# Antibody Fv variants against a Sphingomonas head-tail adaptor protein

Target, the head-tail adaptor protein from an unclassified Sphingomonas: MQAGKYNRRIAIYRPVPVSDGVGGQTEDWRLIGHRRVRGRPVGGSQSDVSGMLADQQSWRIEMRKMDIRTGYRVVLDGARYRVRSAVDPDGGRRDLVVLIDMELPE

Starting Fv, numbered sequentially within VH and within VL: VH: QVQLQESGPGLVAPSQSLSITCTVSGFSLTSAIVNWVRQPPGKGLEWLGMITFSGVGLYNSALKSRLSISKDNSKSQVFLKMNSLHTDDTARYYCARNGFLGIAYWGQGTTLTVSS VL: DIVLTQSPASLSASVGETVTITCRASGNIHGAVAWYQQKQGKSPQLLVYSASSLADGVPSRFSGSGSGTQYSLKINSLQPEDFGSYYCQHFYDYPYTFGGGTKLEIK

Predicted complex (target, then binder):
Amino acid sequence: MQAGKYNRRIAIYRPVPVSDGVGGQTEDWRLIGHRRVRGRPVGGSQSDVSGMLADQQSWRIEMRKMDIRTGYRVVLDGARYRVRSAVDPDGGRRDLVVLIDMELPE
Amino acid sequence: QVQLQESGPGLVAPSQSLSITCTVSGFSLTSAIVNWVRQPPGKGLEWLGMITFSGVGLYNSALKSRLSISKDNSKSQVFLKMNSLHTDDTARYYCARNGFLGIAYWGQGTTLTVSS
Amino acid sequence: DIVLTQSPASLSASVGETVTITCRASGNIHGAVAWYQQKQGKSPQLLVYSASSLADGVPSRFSGSGSGTQYSLKINSLQPEDFGSYYCQHFYDYPYTFGGGTKLEIK
């Protein structure tokens, strides 16, 4: 494809459930790889929950198809994101459009 | 070529506020993350916070109540403000841009001394 | 907050020796670790990212390794220019804390 268009690298992690010893689960993460991608930031959104405004930061990522799904973790430019969606845009089975949202501190 | 340069007041009295400017070149602030890191004399590095491409600041939890990071994309400048200075805030202050997984581009730093 | 504990805090070694610096995290950081070198009076410089990948222009005598909570930076065949301070940093959860540093001095 058009390799000259890739402008970022991402690290991709798959969630692995881990027992917390009391009948619940915590998330652990397994690195599945690094990928070169074409990404651009998409505009922040505001949400008014409990009277608080929060700007969210998101990216739209174009990449070669791989095992990346909702709930996966992505690291881009040293910041942590969560995958919102990963869609094959035209059914061609070669590419994905991935939306990722920055994980902000609690 | 990527460059960052800090400019600050040098000397500030206790209880006053710090303002340091980071001027960048060779990249756009709309698609990069810039960190602030400080280093007291003879001591280690302390991450202060970062500002995202959309202008959201994230801060060291211990300093969050005193810090504000902002930027002006058109002037290629990132700003660090810190209120209620103590002598313990004496340090060299760096601005630095993230690379892939790590902080790949560092300014030279500017020294702040907090003294009466 | 995830705390990074570096050891040793200081180290004396001769040119030509091999040294290892360790970084232990208070929780799993899944390889999201960078290593920096800081020479006296200079800014830090990235040596290793993603636990084991060398940054551009870094000599192959440097290597990073580790997983989970335990990470190491190894310097083979020390050169005079390798003396200085070394720091680890994680990129797993905010805040992105640094280790306390290791000062590497000539013997």

Every structure and binding outcome described here came from computation, and none from measurement.

## 1. VL Y96R

VL Tyr96, in CDR-L3, lay against target Gly78 and hydrogen-bonded to its backbone. Replacing it with arginine lowered predicted affinity. The variant could not be placed reliably on the target, so its contacts were unknown. A flexible, charged chain probably suited this patch of backbone less well than a flat ring, particularly near target Arg80.

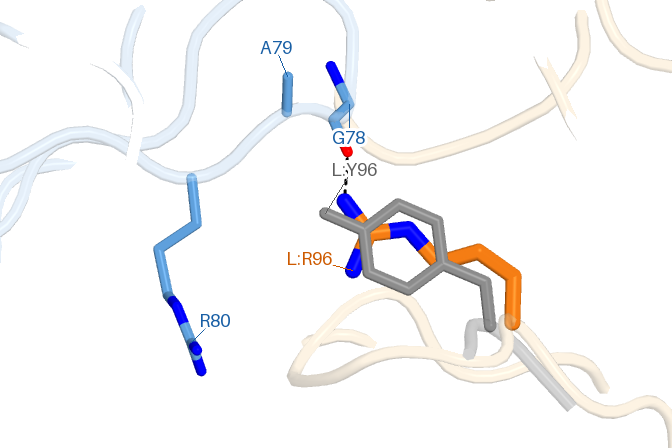
VL Y96R near target Gly78, Ala79 and Arg80, with the old side chain gray, the new one orange and target residues blue. Dashes in these pictures mark polar contacts in a single prediction; some don't hold up in repeat predictions, and the text doesn't count them.

## 2. VH L101S

In CDR-H3, VH Leu101 made a hydrophobic contact with target Val75. The mutation to serine was predicted to diminish binding greatly, and no dependable model of the complex emerged. Serine is short and polar, and likely left the valine without a nonpolar partner.

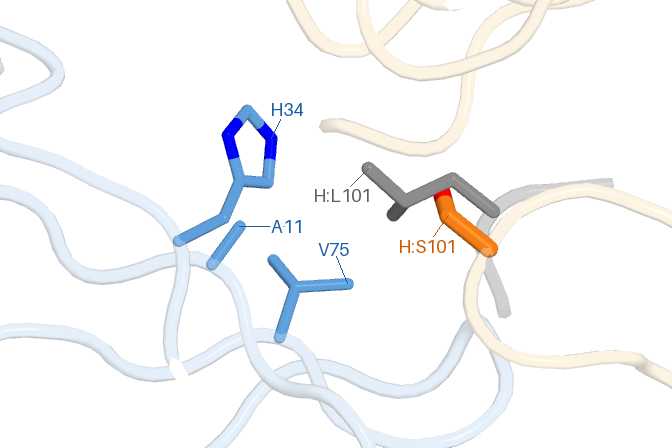
VH L101S beside target Ala11, His34 and Val75.

## 3. VH F100N

The neighboring VH Phe100 rested on target Arg9, Ile10, Ala11 and His34, while its backbone hydrogen-bonded to that of Gly78. With asparagine here, predicted affinity was much lower. The binding geometry became uncertain, plausibly because a small amide could not cover the strand surface that the aromatic ring had occupied.

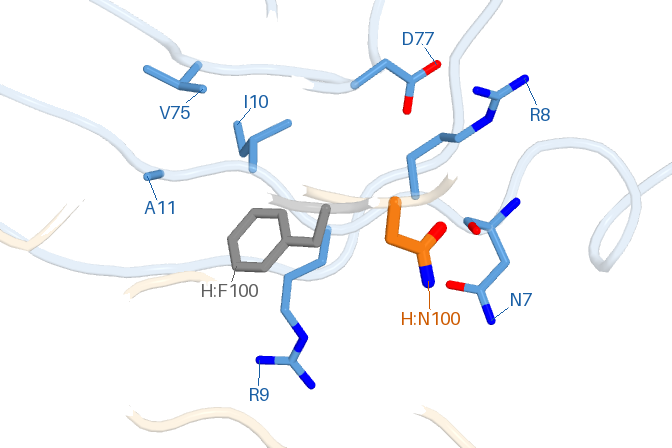
VH F100N with target Arg9, Ile10, Ala11 and surrounding residues.

## 4. VL Y92V

VL Tyr92, in CDR-L3, leaned on target Trp29 and made a hydrogen bond from its backbone to Arg80. Valine in its place was predicted to diminish binding. No clear binding arrangement was found, but valine presumably lacked the reach and broad face needed to engage these large target side chains.

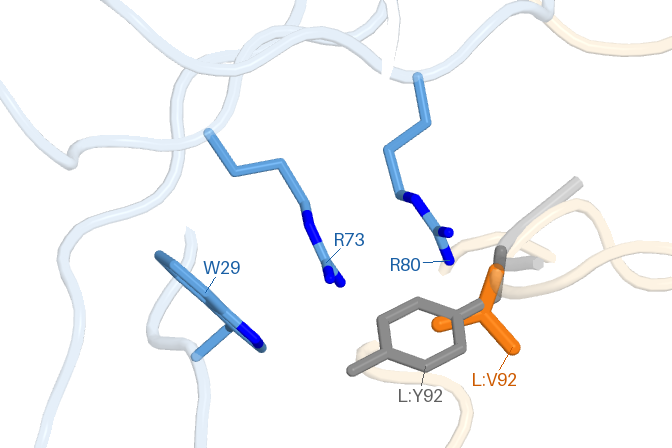
VL Y92V near target Trp29, Arg73 and Arg80.

## 5. VL D93R

This mutation reversed the charge of VL Asp93, which formed a salt bridge with target Arg80. Predicted affinity fell, and the variant's position on the target was unresolved. Repulsion between the new arginine and target Arg80 was a likely cause.

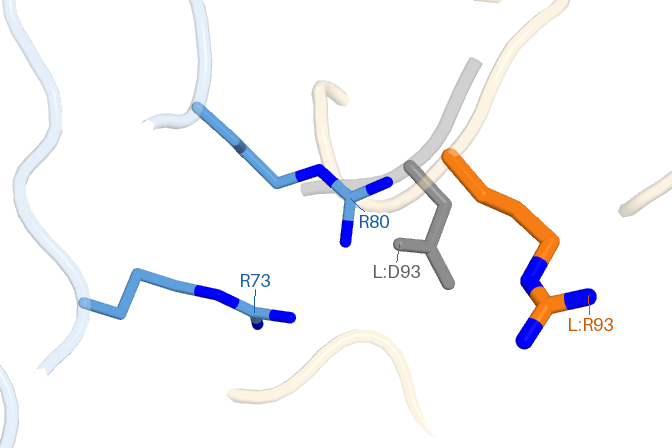
VL D93R alongside target Arg73 and Arg80.

## 6. VL H30Y

In CDR-L1, VL His30 touched target Tyr13 and Asp28. It hydrogen-bonded to Asp28 and to the backbone of Trp29, and its own backbone bonded to Tyr13.

Tyrosine gave higher predicted affinity, and this variant became the parent sequence. The new residue kept both interactions with target Tyr13 and lay against Trp29, although the other hydrogen bonds and the Asp28 contact were absent. A larger ring among aromatic neighbors apparently outweighed those losses.

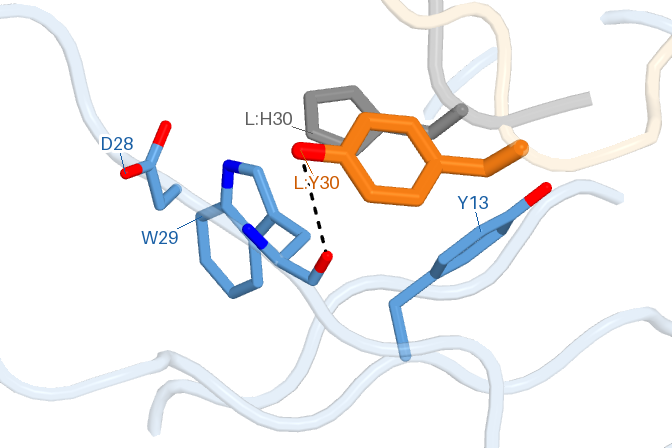
VL H30Y with target Tyr13, Asp28 and Trp29.

## 7. VH V56L

VH Val56, in CDR-H2, contacted target Leu104. Lengthening it to leucine was predicted to boost binding, and the mutation was carried forward. VH Leu56 reached target Gln57 as well as Leu104, while VH Phe53 lost a contact with Met102. The longer hydrophobic side chain probably filled the space between these target loops more completely.

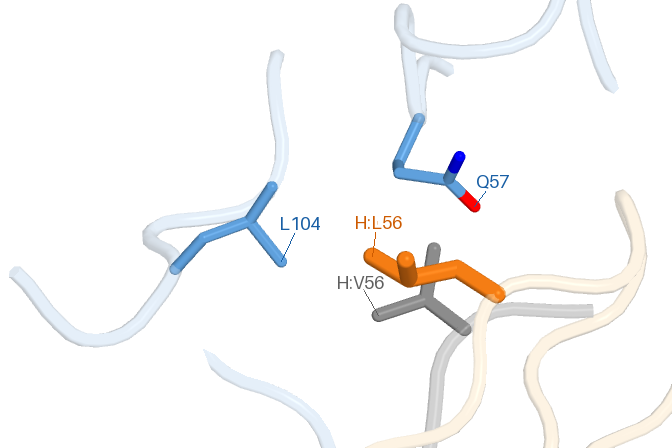
VH V56L beside target Gln57 and Leu104.

## 8. VH S31D + VH F100V

VH Ser31, in CDR-H1, touched target Tyr6 and Pro41 and hydrogen-bonded through its backbone to Arg8. VH Phe100 still covered target Arg9, Ile10, Ala11 and His34.

Together, the mutations lowered predicted affinity, and neither was kept. VH Asp31 added a salt bridge to target Arg8 and exchanged the Tyr6 contact for one with Trp59. VH Val100 retained only Arg9 of the ring's partners, though its backbone and that of VH Gly99 gained hydrogen bonds to target Gly78. Lost ring packing was a plausible explanation, but this variant could not separate the two effects.

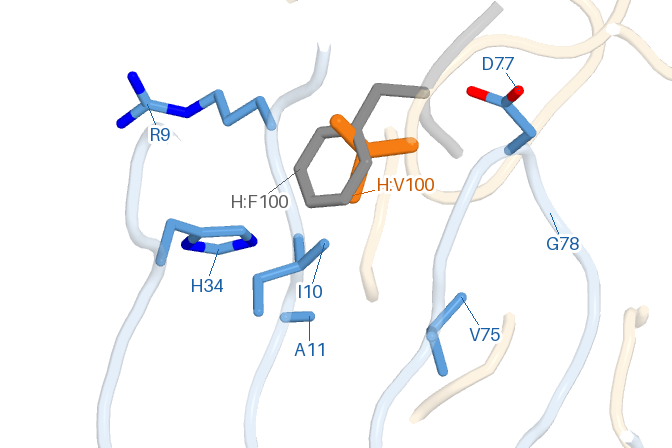
VH F100V with target Arg9, Ile10, Ala11, His34 and nearby residues.

## 9. VH S31D + VL A32I

Mutation of VH Ser31, next to target Tyr6, Arg8 and Pro41, was now paired with mutation of VL Ala32, a CDR-L1 residue with no persistent target contact.

Predicted affinity was higher, and both mutations entered the parent sequence. VH Asp31 again formed the salt bridge with target Arg8 and touched Pro41 and Trp59. VL Ile32 reached target Tyr13, which VL Tyr30 no longer lay against, and VL Tyr94 picked up Leu104. Charge pairing, added hydrophobic surface or both could have produced the gain.

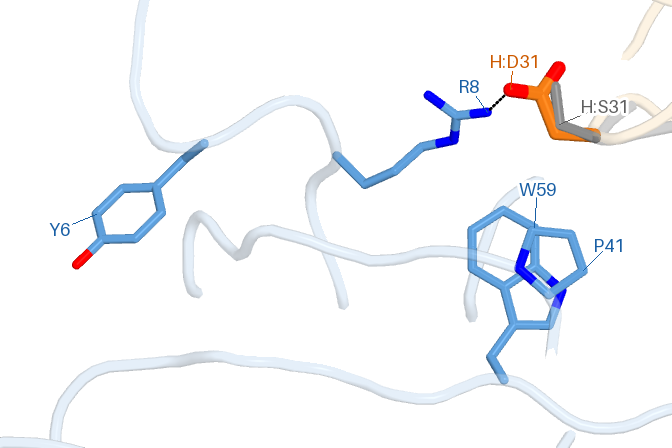
VH S31D near target Tyr6, Arg8, Pro41 and Trp59.

## 10. VH L58F

VH Leu58, in CDR-H2, sat against target Leu104 and Pro105. Phenylalanine at this position gave a much lower predicted affinity. The ring kept both partners and added target Met102, but VH Leu56 and VL Tyr94 lost contact with Leu104, and VL Tyr92 lost its packing against Arg80. The extra bulk may have improved its own contacts at the expense of its neighbors' fit.

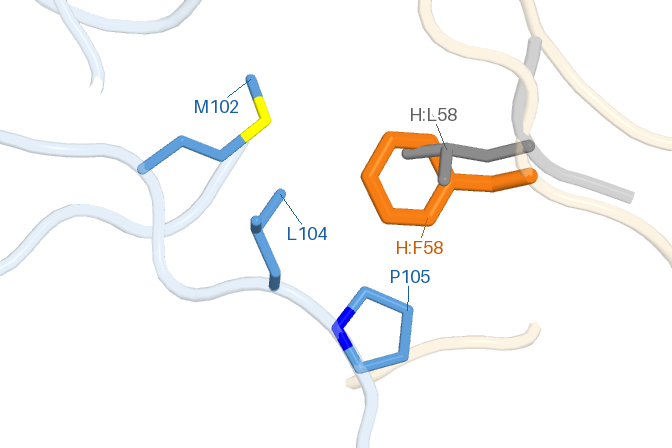
VH L58F beside target Met102, Leu104 and Pro105.

## 11. VL S50R

VL Ser50, in CDR-L2, hydrogen-bonded to target His34. Arginine was predicted to diminish binding sharply, and the modelled complex was too uncertain to interpret. A site that accommodated a small hydroxyl group may have had no room for a long, positively charged side chain.

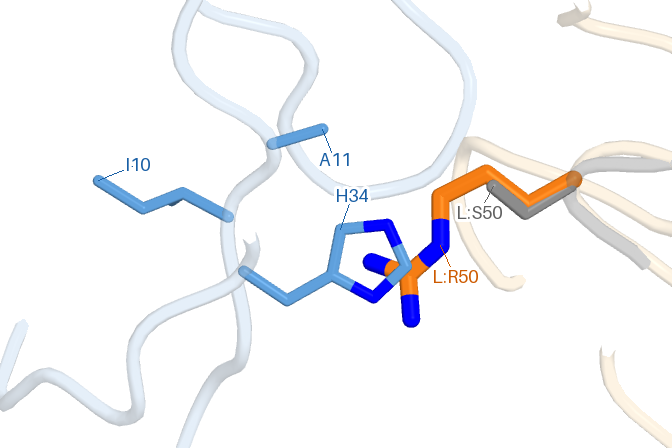
VL S50R superimposed on the parent complex, near target Ile10, Ala11 and His34.

## 12. VH N98R

In CDR-H3, VH Asn98 nestled against target Asp77 and hydrogen-bonded to its backbone. The arginine variant had far lower predicted affinity and no well-defined binding mode. Although arginine can pair with aspartate, the original interaction involved the target's backbone and probably depended on the length and geometry of the asparagine amide.

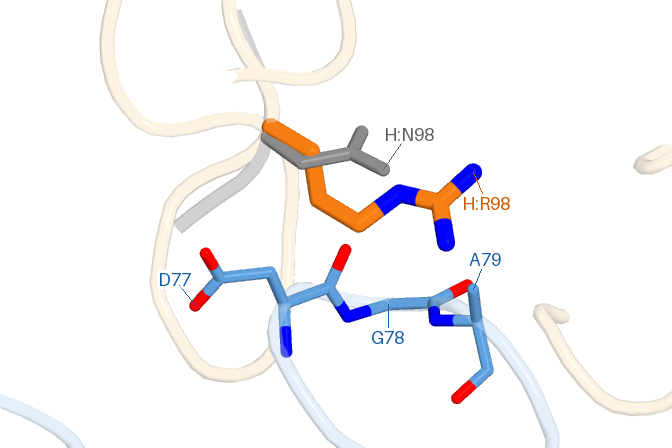
VH N98R overlaid on the parent complex, near target Asp77, Gly78 and Ala79.

## 13. VH F53L

VH Phe53, in CDR-H2, contacted target Pro41, Gln57 and Trp59. Exchanging it for leucine caused a large drop in predicted affinity. Leucine touched the same residues, but VH Asp31 lost its Arg8 salt bridge and Pro41 contact, and VH Thr52 lost a hydrogen bond to Gln57. The ring thus seemed to hold nearby binder residues in position as well as covering the target.

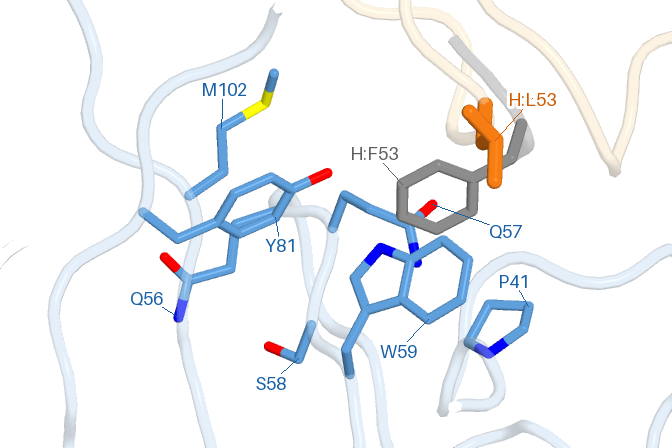
VH F53L with target Pro41, Gln57, Trp59 and their neighbors.

## 14. VH L101I

VH Leu101, still against target Val75, was replaced by its isomer isoleucine. This was predicted to boost binding, and the variant became the parent sequence. VH Ile101 kept the same partner, while VL Ile32 also reached Val75 and VL Tyr30 regained its packing with target Tyr13. Moving the branch point probably let VH and VL close more snugly around this hydrophobic patch.

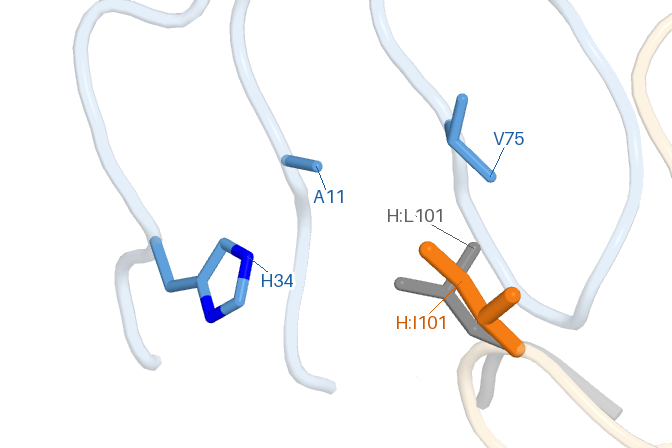
VH L101I beside target Ala11, His34 and Val75.

## 15. VL D93W

By this stage VL Asp93 only grazed target Arg80. Tryptophan left predicted affinity essentially unchanged, so the parent sequence was retained. The indole spread over target Arg80, Glu103, Leu104 and Pro105. VH Leu58 gained a contact with Leu104 and VL Tyr94 a hydrogen bond to the Glu103 backbone, whereas VL Tyr92 lost its hydrogen bond to Arg73. Gains and losses may have cancelled, but the contacts alone did not explain the result.

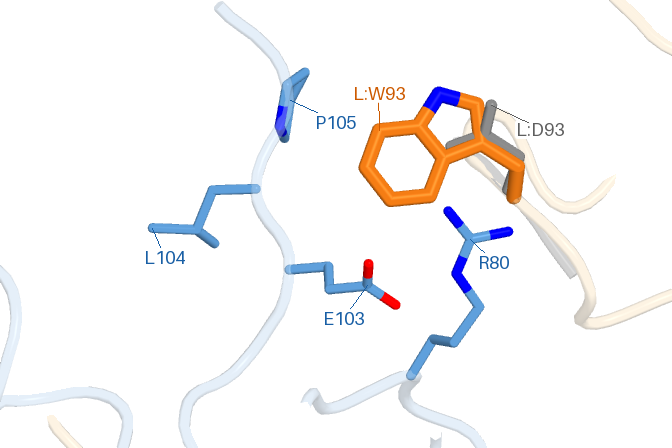
VL D93W with target Arg80, Glu103, Leu104 and Pro105.

## 16. VH N98G

This mutation removed the side chain of VH Asn98, which still touched target Asp77 and bonded to its backbone. Predicted affinity was far lower, and the variant settled into no trustworthy orientation. Glycine offered no amide side chain and may also have loosened CDR-H3. Taken with the arginine variant, this suggested a need for a compact polar residue.

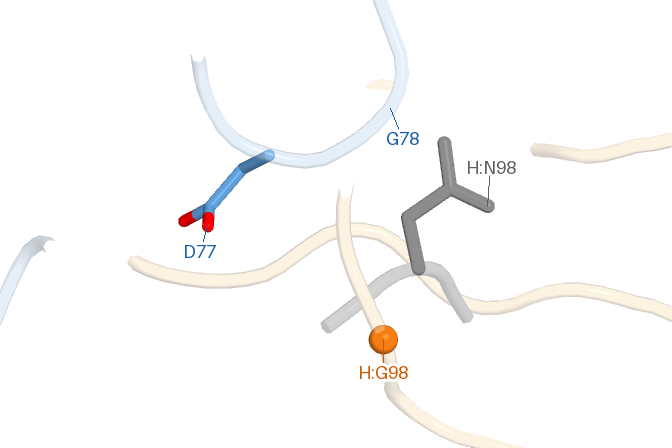
VH N98G near target Asp77 and Gly78.

## 17. VH D31S

VH Asp31, which formed a salt bridge with target Arg8 and touched Pro41 and Trp59, was returned to serine. The reversion was predicted to diminish binding. Serine kept the backbone bond to Arg8 and the Pro41 contact, but an ordinary hydrogen bond replaced the salt bridge. The Trp59 contact disappeared, as did a hydrogen bond from VH Ser54 to the target Gln56 backbone. This isolated a contribution from the aspartate, most likely through its charge.

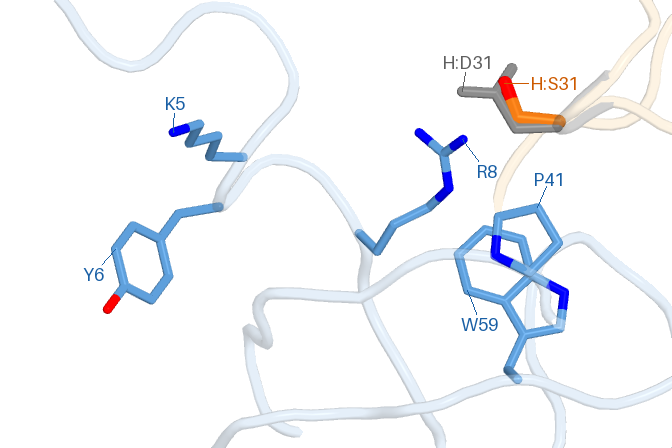
VH D31S beside target Arg8, Pro41, Trp59 and nearby residues.

## 18. VH N98R + VL Y92H

VH Asn98 engaged target Asp77 as before. VL Tyr92 hydrogen-bonded to target Arg73 and lay along Arg80, to which its backbone also bonded.

The pair was predicted to diminish binding greatly and was discarded. VH Arg98 touched target Asp77 and Gly78, but its hydrogen bond shifted to the Gly78 backbone. VL His92 hydrogen-bonded to Arg80 without packing against it or bonding to Arg73, and VL Tyr30 lost its packing with Tyr13. Since VH N98R alone had been damaging in an earlier parent, it may have accounted for much of the loss; the effect of VL Y92H remained unknown.

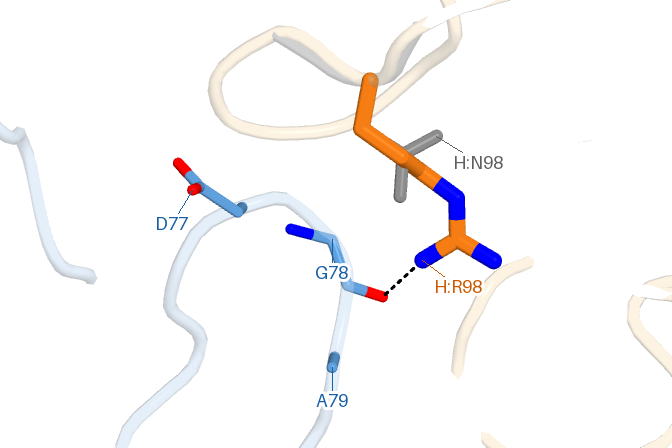
VH N98R with target Asp77, Gly78 and Ala79.

## The resulting design

The best design was the variant from step 14, carrying VH S31D + V56L + L101I and VL H30Y + A32I. Its predicted affinity was much higher than that of the starting Fv, and its interface was modelled with confidence.

Final sequence: VH: QVQLQESGPGLVAPSQSLSITCTVSGFSLTDAIVNWVRQPPGKGLEWLGMITFSGLGLYNSALKSRLSISKDNSKSQVFLKMNSLHTDDTARYYCARNGFIGIAYWGQGTTLTVSS VL: DIVLTQSPASLSASVGETVTITCRASGNIYGIVAWYQQKQGKSPQLLVYSASSLADGVPSRFSGSGSGTQYSLKINSLQPEDFGSYYCQHFYDYPYTFGGGTKLEIK

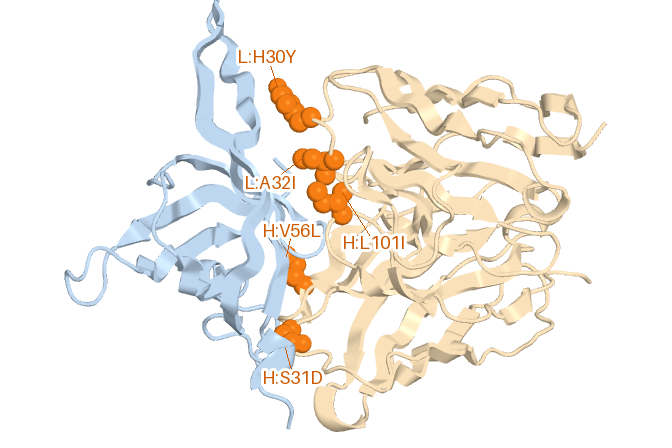
The whole final complex, with the target pale blue, the binder pale orange and side chains that differ from the start as orange spheres.

## What the predictions favored

The predictions favored a CDR-H3 with a compact amide at VH 98 for the target Asp77 backbone, an aromatic ring at VH 100 over Arg9 to Ala11 and His34, and a branched hydrophobic residue at VH 101 against Val75, preferably isoleucine. Beside it, tyrosine at VL 30 suited target Tyr13 and Trp29. Isoleucine at VL 32 bridged Tyr13 and Val75, although it was never tested alone.

Elsewhere in VH, the models preferred aspartate at 31 opposite target Arg8, phenylalanine at 53 against Pro41 and Trp59, and leucines at 56 and 58 near Leu104 and Pro105. In VL, they supported keeping the small Ser50 by target His34, Tyr92 by Arg73 and Arg80, and Tyr96 by Gly78. VL 93 accepted either aspartate or tryptophan.

The changes to avoid, according to these predictions, were arginine at VL 50, 93 or 96 or at VH 98, smaller replacements for the interface aromatics or for VH 98 and 101, and a bulky ring at VH 58. Added contacts at one position were a poor guide unless the neighboring residues also kept their fit.